# Nanobody swaps against a TfoX/Sxy family protein

The target is a TfoX/Sxy family protein from Acuticoccus.

Target sequence: MTEADVRELFAPVTPVTVRRMFGGLGVYGEAGIFALVAHGELFMKVDGETRDAFEAAGSTPFVYDGSGKTVTMPYMRLPAEAFDDEERLVAFTRLALAAAARAPARPRRSARGAR

Starting nanobody, numbered sequentially rather than by an antibody scheme: QVQLVESGGGSVQAGGSLRLSCAASGTTLSNWNVGWFRQAPGKEREGVAALITLIDKSYYADSVKGRFTVSLDNAKNTVYLQMNSLKPEDTALYYCAAVSSKDFTGMPEEAFDYWGQGTQVTVSA

Modelled complex:
Amino acid sequence: MTEADVRELFAPVTPVTVRRMFGGLGVYGEAGIFALVAHGELFMKVDGETRDAFEAAGSTPFVYDGSGKTVTMPYMRLPAEAFDDEERLVAFTRLALAAAARAPARPRRSARGAR
Amino acid sequence: QVQLVESGGGSVQAGGSLRLSCAASGTTLSNWNVGWFRQAPGKEREGVAALITLIDKSYYADSVKGRFTVSLDNAKNTVYLQMNSLKPEDTALYYCAAVSSKDFTGMPEEAFDYWGQGTQVTVSA
């Protein structure tokens, strides 16, 4: 899944900014990052209020794994039904945007200003 | 109070090598995720390499794969960036950044809570 694919997918749903990051893409809305692309797959931000909706649709969490351990990230795979059903895409995207808006604000203070 | 201090920057000719260090105080990095970022003049800051220490897994920007290696020395509480086969395009101010594994939410620059002051790397043709 490329940056162009991400922009095309969300064009009818919400404005997005796409940024490259280690091993994938970050997808940003007004409240910050709400989705990411890793290993060619799209994952949507979740929290305790929204995780069950993704699980009910058969989604699974994004994980980093190695050395017999896992780190589970607060993102879940966009359910396959959303790629063929704009109403479902909008619904899952709104859940991800709401989770991003509820996430604690973490103001970044770099050692030097960035432009 | 967590502090990160970079060192090891300097000037080298193209093809040379440098090792950057990021020494941490106020915490033990073994349960942290560490990223190296760089900013060249007139460019946006970009991610270079990252280490998820809990699972011992590293990630690299495409522009540095095969040339740069990130590693952790637990005894010294220090993360290294080994930079080989340096090119003029690698000239930048290099920053280390870290986040506790329990607070880790991904690899974007915004996910890292603590930042060093940076160390300059200059690669001449």
């Amino acid at each position: 899944m490329t940056e162009a694919d991400v922009r095309e997918l969300f064009a009818p749903v919400t404005p997005v900014t796409v940024r490259r990051m280690f091993g994938g893409l970050g997808v940003y809305g007004e409240a910050g990052i709400f989705a990411l692309v890793a290993h060619g797959e799209l994952f949507m931000k979740v929290d305790g209020e929204t995780r069950d909706a993704f699980e009910a649709a058969g989604s699974t969490p994004f994980v980093y794994d190695g050395s017999g351990k896992t780190v589970t990230m607060p993102y879940m795979r966009l359910p396959a039904e959303a790629f063929d059903d704009e109403e479902r895409l909008v619904a899952f995207t709104r859940l991800a945007l709401a989770a991003a808006a509820r996430a604690p604000a973490r103001p970044r203070r770099s050692a030097r200003g960035a432009r | 109070q967590v502090q990160l201090v970079e060192s090891g920057g300097g000037s080298v000719q193209a093809g040379g090598s440098l090792r950057l260090s990021c020494a941490a105080s106020g915490t033990t990095l073994s349960n942290w995720n560490v990223g190296w970022f760089r900013q060249a003049p007139g460019k946006e800051r970009e991610g270079v390499a990252a280490l998820i220490t809990l699972i011992d897994k590293s990630y690299y920007a495409d522009s540095v794969k095969g040339r740069f290696t990130v590693s952790l020395d637990n005894a010294k509480n220090t993360v290294y960036l080994q930079m080989n086969s340096l090119k003029p395009e690698d000239t930048a101010l290099y920053y280390c950044a870290a986040v506790s594994s329990k607070d880790f939410t991904g690899m974007p620059e915004e996910a890292f809570d603590y930042w060093g002051q940076g160390t300059q790397v200059t690669v001449s043709a």

Every structure and binding outcome here comes from computation, not experiment.

## The loops around target Y64

In the starting binder, our initial baseline, CDR3 residue F104 rests against target Y64 and M73. Is F104M likely to gain or lose affinity?

Prediction: Likely to gain, and it becomes the baseline. Methionine keeps both partners, so the contacts alone don't explain the gain. Its flexible chain may fit between them more comfortably than a rigid ring.

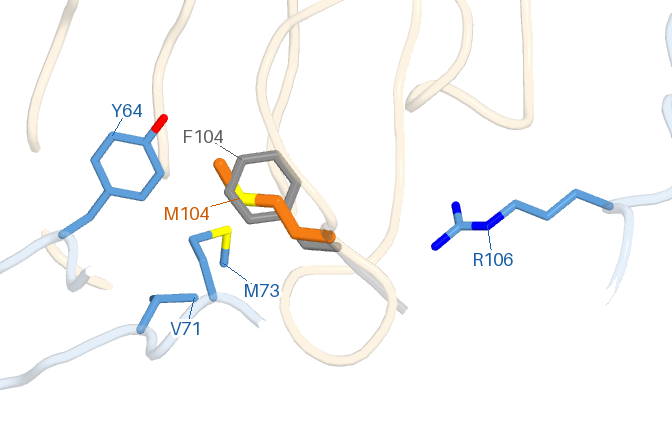
F104M beside target Y64, V71, M73 and R106, with the old side chain gray, the new one orange and target residues blue. Dashes in these pictures mark polar contacts in a single prediction; some don't hold up in repeat predictions, and the text doesn't count them.

In CDR2, binder I55 lies along target Y64, D65, G66 and K69 and makes a backbone hydrogen bond with S67, which binder D56 only grazes. Is there any binding penalty from I55V/D56W?

Prediction: Yes, a large one. No reliable bound structure emerges. Valine may cover too little surface, or tryptophan may be too bulky; the pair cannot separate these causes.

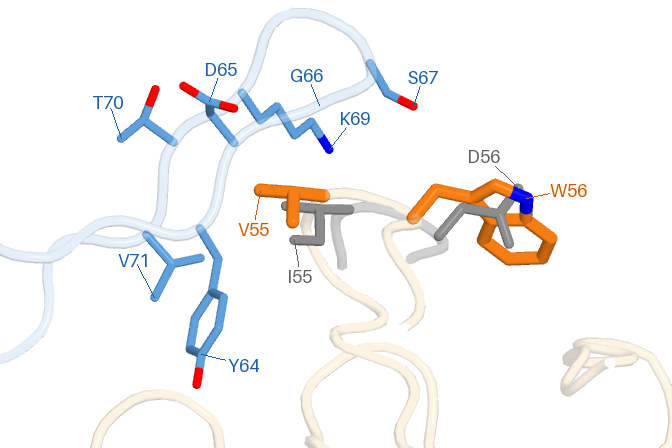
I55V/D56W with target Y64 through S67 and K69 through V71.

In CDR3, binder D103 brushes target R106, and binder P108 sits against target M21. What is the binding consequence of D103E/P108E?

Prediction: Enhanced binding, and both swaps join the baseline. Binder E103 forms a backbone hydrogen bond with target R106, and binder E108 reaches target I33. Binder Y114 gains a hydrogen bond to target R109, while binder E110 lets go of target Y28. Longer reach and extra negative charge may suit this arginine-rich region, though neither swap can be credited alone.

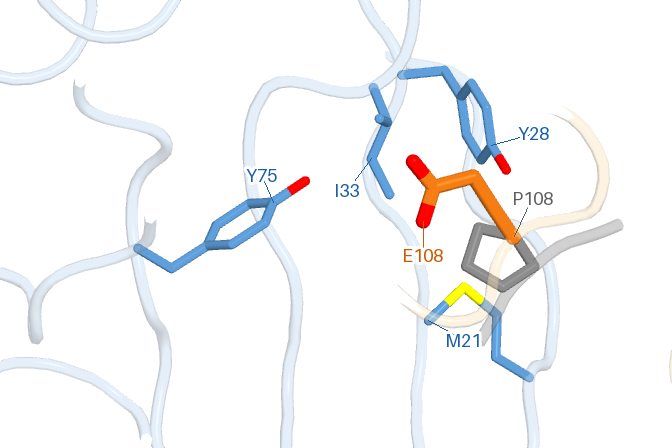
P108E with target M21, Y28, I33 and Y75.

Binder I55 now touches target T70 alongside its earlier partners. Would I55F outcompete the baseline?

Prediction: No, it would plausibly lose by a wide margin. The ring extends to target V71, but the backbone bond to S67 disappears, and binder Y114 leaves target R109. A larger side chain probably displaces CDR2 from a snug seat.

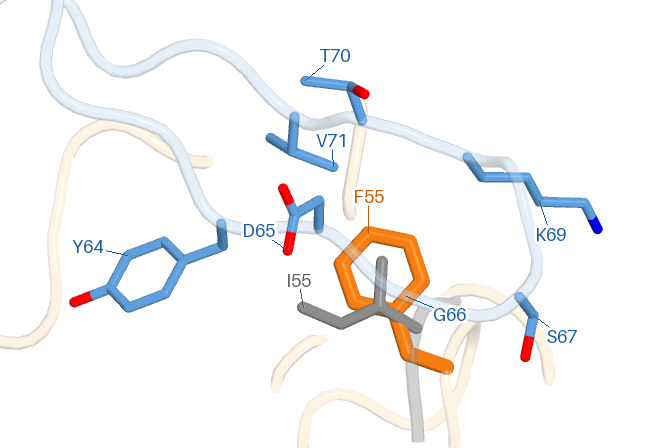
I55F with target Y64 through S67 and K69 through V71.

## The polar rim and the F22 patch

Binder K57 in CDR2 hydrogen-bonds to the backbone of target D65, while binder Y114, at the end of CDR3, leans on and hydrogen-bonds to target R109. Does K57I/Y114F change the binder's hold?

Prediction: Yes, it loses much of its hold. Binder I57 merely rests on target G66, and binder F114 hardly reaches R109. Both swaps remove hydrogen-bonding groups, which may be the cost, but their shares are unknown.

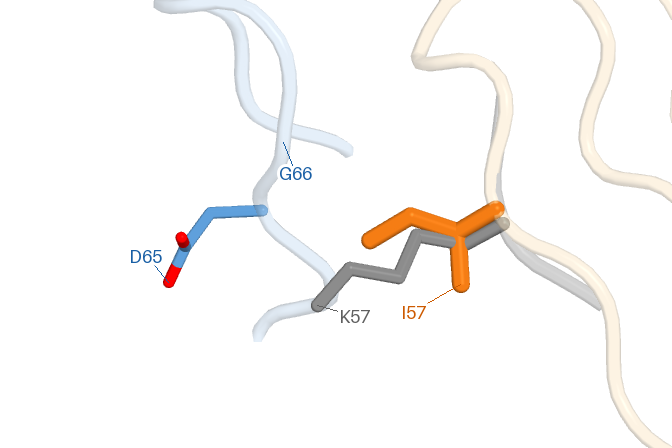
K57I with target D65 and G66.

Binder M107 in CDR3 nestles against target F22 and Y64. Is M107K likely to gain or lose affinity?

Prediction: Likely to lose a great deal. Lysine keeps both partners and even hydrogen-bonds to Y64, although binder Y114 no longer leans on target R109. Shielding a charge from water between aromatic rings probably costs more than the new bond repays.

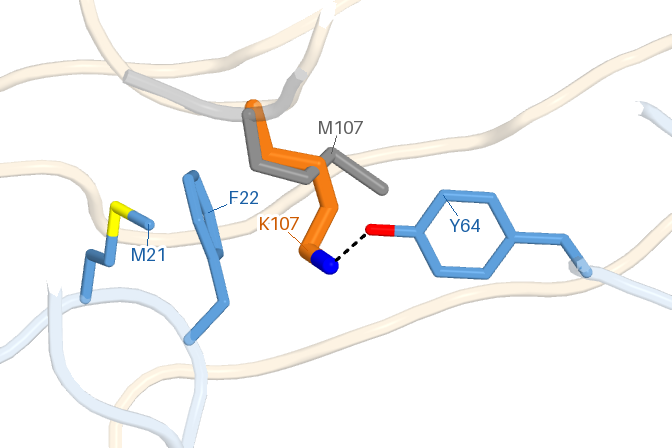
M107K with target M21, F22 and Y64.

Binder L54 in CDR2 touches target K69, and binder T105 in CDR3 touches target P74. Does L54E/T105M carry a binding penalty?

Prediction: Yes, a heavy one. Binder E54 only skims target K69 and V71, forming no salt bridge. Binder M105 keeps P74 and adds a backbone hydrogen bond with target Y75. Lost hydrophobic contact at 54 or crowding at 105 could be responsible.

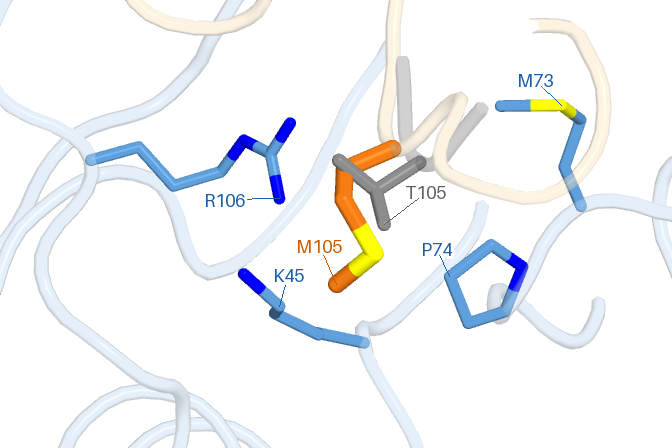
T105M with target K45, M73, P74 and R106.

Binder S58 in CDR2 has no lasting contact with the target. What does S58T mean for binding?

Prediction: Enhanced binding, so it is carried forward. Threonine makes no lasting contact either. However, binder Y59 now meets target G23 and binder E110 regains its hydrogen bond to target Y28, while binder Y114 loses its bond to target R109. The branched side chain may steady the strand that positions Y59.

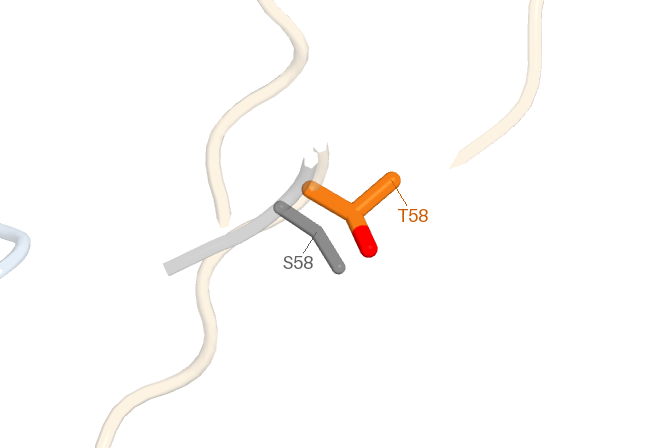
S58T, with no target residue near enough to be drawn.

Binder A50, at the base of CDR2, sits against target F22. Would A50Q beat the baseline for the target?

Prediction: No, it would plausibly lose. Glutamine still touches F22, and new contacts appear, including a backbone hydrogen bond between binder Y60 and target G23. But binder Y59 leaves target F22 and G23, and binder K57 releases target D65. The longer, polar side chain seems to rearrange a tight site.

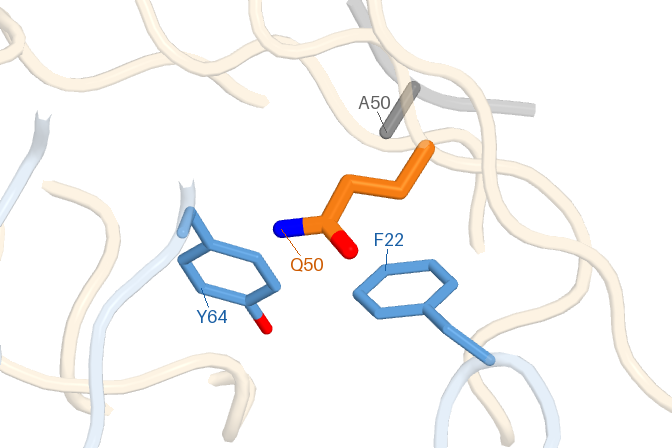
A50Q with target F22 and Y64.

Binder T105 touches target P74, and binder M107 touches target F22 and Y64. With T105Y/M107W, does the binder hold on any differently?

Prediction: Yes, its hold is far weaker. The variant has no dependable docked position. Two large rings may overfill the space beneath CDR3, though either alone might do the damage.

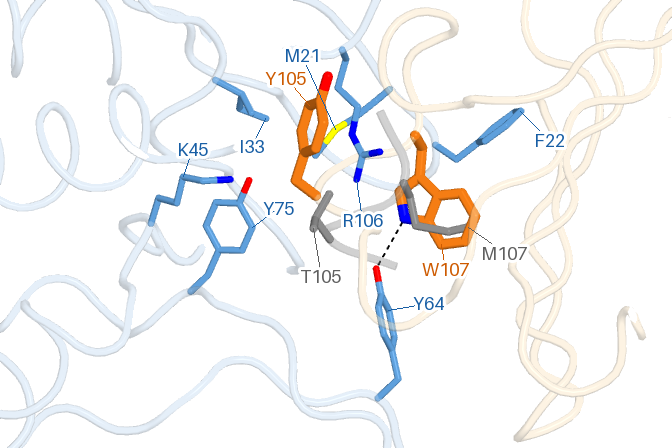
T105Y/M107W with target M21, F22, I33, K45, Y64, Y75 and R106.

## The Y64–V71 segment and the target's arginines

Binder L54 now makes a backbone hydrogen bond with target K69, and binder K57 bonds to the backbone of target D65. Should L54Y/K57R gain or lose affinity?

Prediction: Likely to lose. Both bonds survive, with added packing of binder Y54 on target K69 and binder R57 on target G66. Farther away, binder Y59 loses target G23 and binder E108 loses target M21. The bulkier pair may tilt the binder away from that loop.

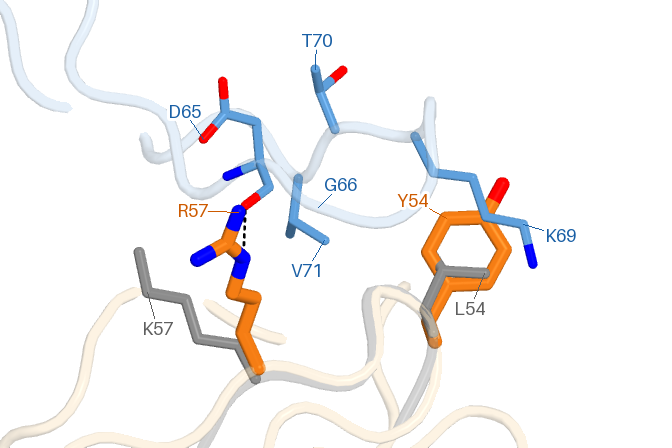
L54Y/K57R with target D65, G66, K69, T70 and V71.

Binder E110 in CDR3 forms salt bridges with target R19 and R108, and both rests on and hydrogen-bonds to target Y28. Is there a binding penalty from E110L?

Prediction: Yes, a severe one. The complex can no longer be modelled with confidence. Leucine offers neither a negative charge nor a side-chain hydrogen-bond acceptor, so it probably removes a polar anchor.

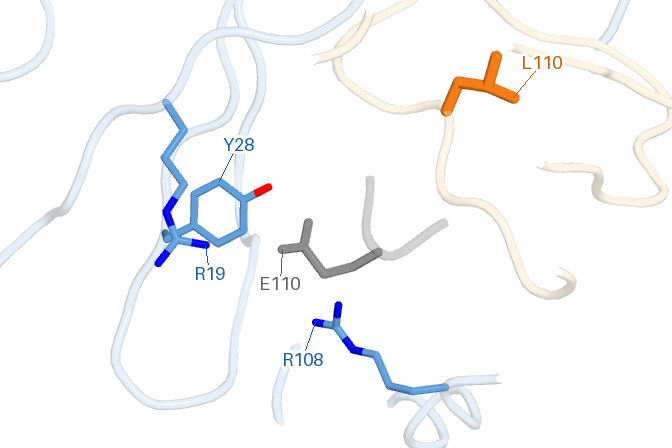
E110L laid onto the baseline's pose, with target R19, Y28 and R108.

Binder L54 has its backbone bond with target K69, and binder D113 in CDR3 lies against target R106 in a salt bridge. How does L54I/D113N affect binding?

Prediction: Binding is enhanced, and the pair enters the baseline. Binder I54 trades the K69 bond for packing on target V71, while binder N113 gives up the salt bridge and just brushes target P107. Binder K57 also loses its bond to target D65. Hydrophobic contact with V71 may outweigh these polar losses, but neither swap is tested alone.

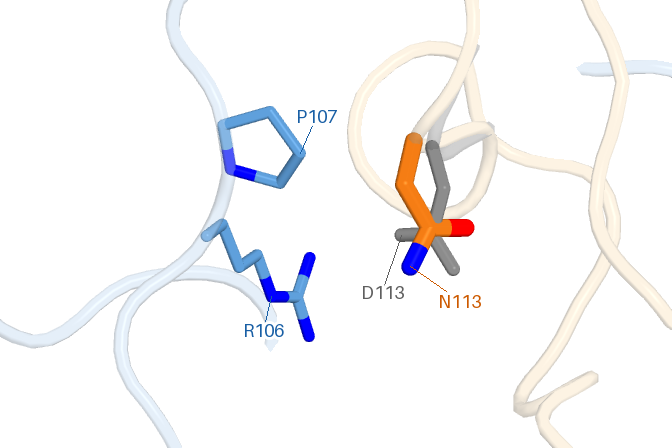
D113N with target R106 and P107.

In CDR3, binder F112 is only lightly in touch with target F22, as is binder N113 with target P107. Would F112R/N113Y outcompete the baseline?

Prediction: No, it would plausibly fall far behind. No credible binding arrangement is found. F112 may support the shape of CDR3, and arginine brings positive charge toward an arginine-rich target, but the bulk of tyrosine could also matter.

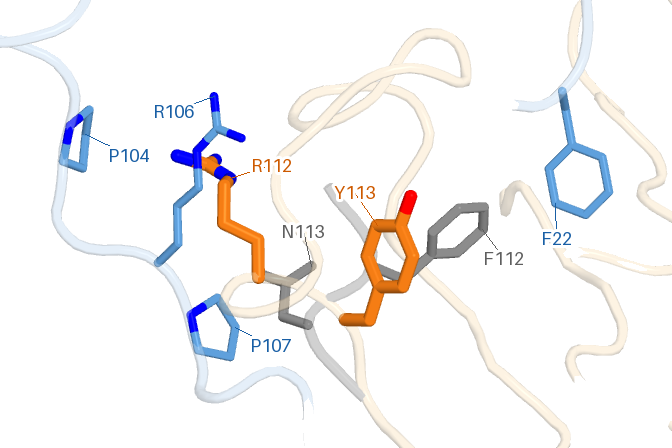
F112R/N113Y laid onto the baseline's pose, with target F22, P104, R106 and P107.

Binder I55 now spans target Y64, D65, G66, K69, T70 and V71, with its backbone bonded to S67. Does I55T alter the binder's grip?

Prediction: Yes, it loosens greatly. Threonine keeps the S67 bond but loses Y64, T70 and V71. Binder I54 shifts from target V71 to K69, and contacts with target M21 and G23 fade. A smaller, polar side chain apparently cannot fill the space isoleucine occupies.

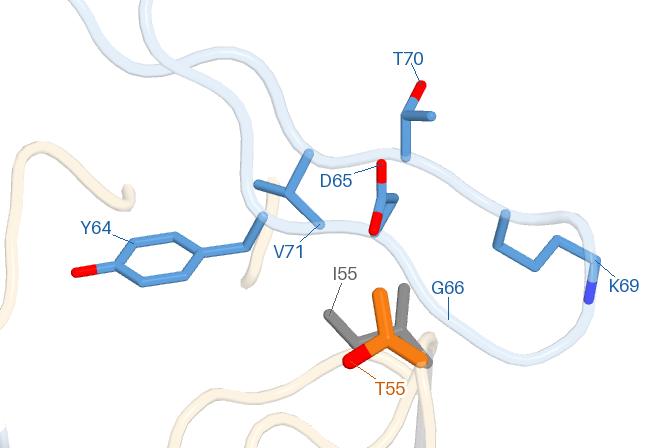
I55T with target Y64, D65, G66, K69, T70 and V71.

Binder Y114 at this point has no persistent partner on the target. Is Y114E likely to gain or lose affinity?

Prediction: Likely neither; affinity probably holds, and the baseline stays. Glutamate forms a salt bridge with target R109, and binder F112 settles against target F22. A bridge to a presumably mobile, water-exposed tail may be worth little.

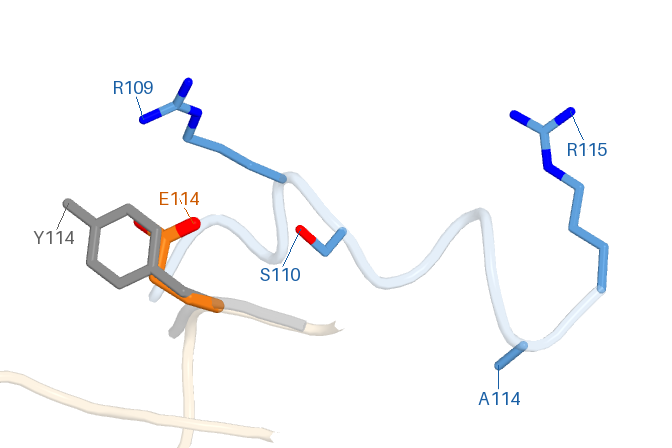
Y114E with target R109, S110, A114 and R115.

## The whole interface

The best design combines L54I/S58T/D103E/F104M/P108E/D113N. It has a confidently modelled interface and is predicted to bind far better than the starting nanobody.

Final sequence: QVQLVESGGGSVQAGGSLRLSCAASGTTLSNWNVGWFRQAPGKEREGVAALITIIDKTYYADSVKGRFTVSLDNAKNTVYLQMNSLKPEDTALYYCAAVSSKEMTGMEEEAFNYWGQGTQVTVSA

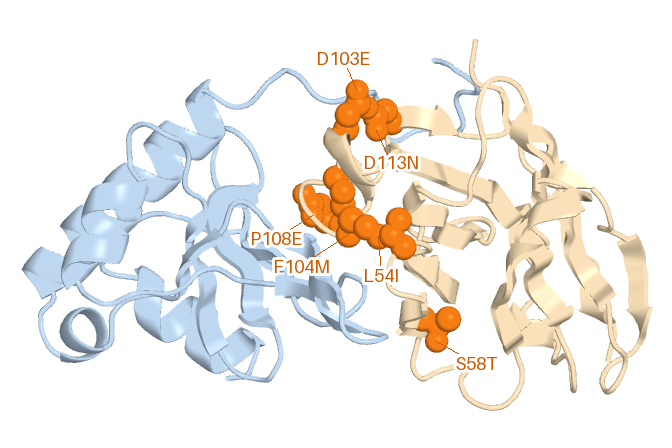
The final complex, with the target pale blue, the binder pale orange and side chains that differ from the start shown as orange spheres.

The predictions favor a close, largely hydrophobic fit around target F22 and Y64, supplied by binder F37, A50, I52, Y59, M104 and M107. Position 50 does better with small alanine than with glutamine. Methionine is preferred to phenylalanine at 104 and to lysine at 107.

Along target Y64–V71, they favor isoleucine at binder 55, where both a larger ring and a smaller polar group fare much worse. Threonine at binder 58 appears to help indirectly. Isoleucine at 54 and glutamate at 103 and 108 belong to favorable pairs, so their individual value is less certain.

Among the charges, the clearest predicted need is an acidic side chain at binder 110, facing target R19 and Y28. Salt bridges from binder 113 and 114 to the target's tail look dispensable. The predictions argue against putting a charge in the aromatic patch, enlarging binder 105 and 107 together, or assuming that an added contact means tighter binding.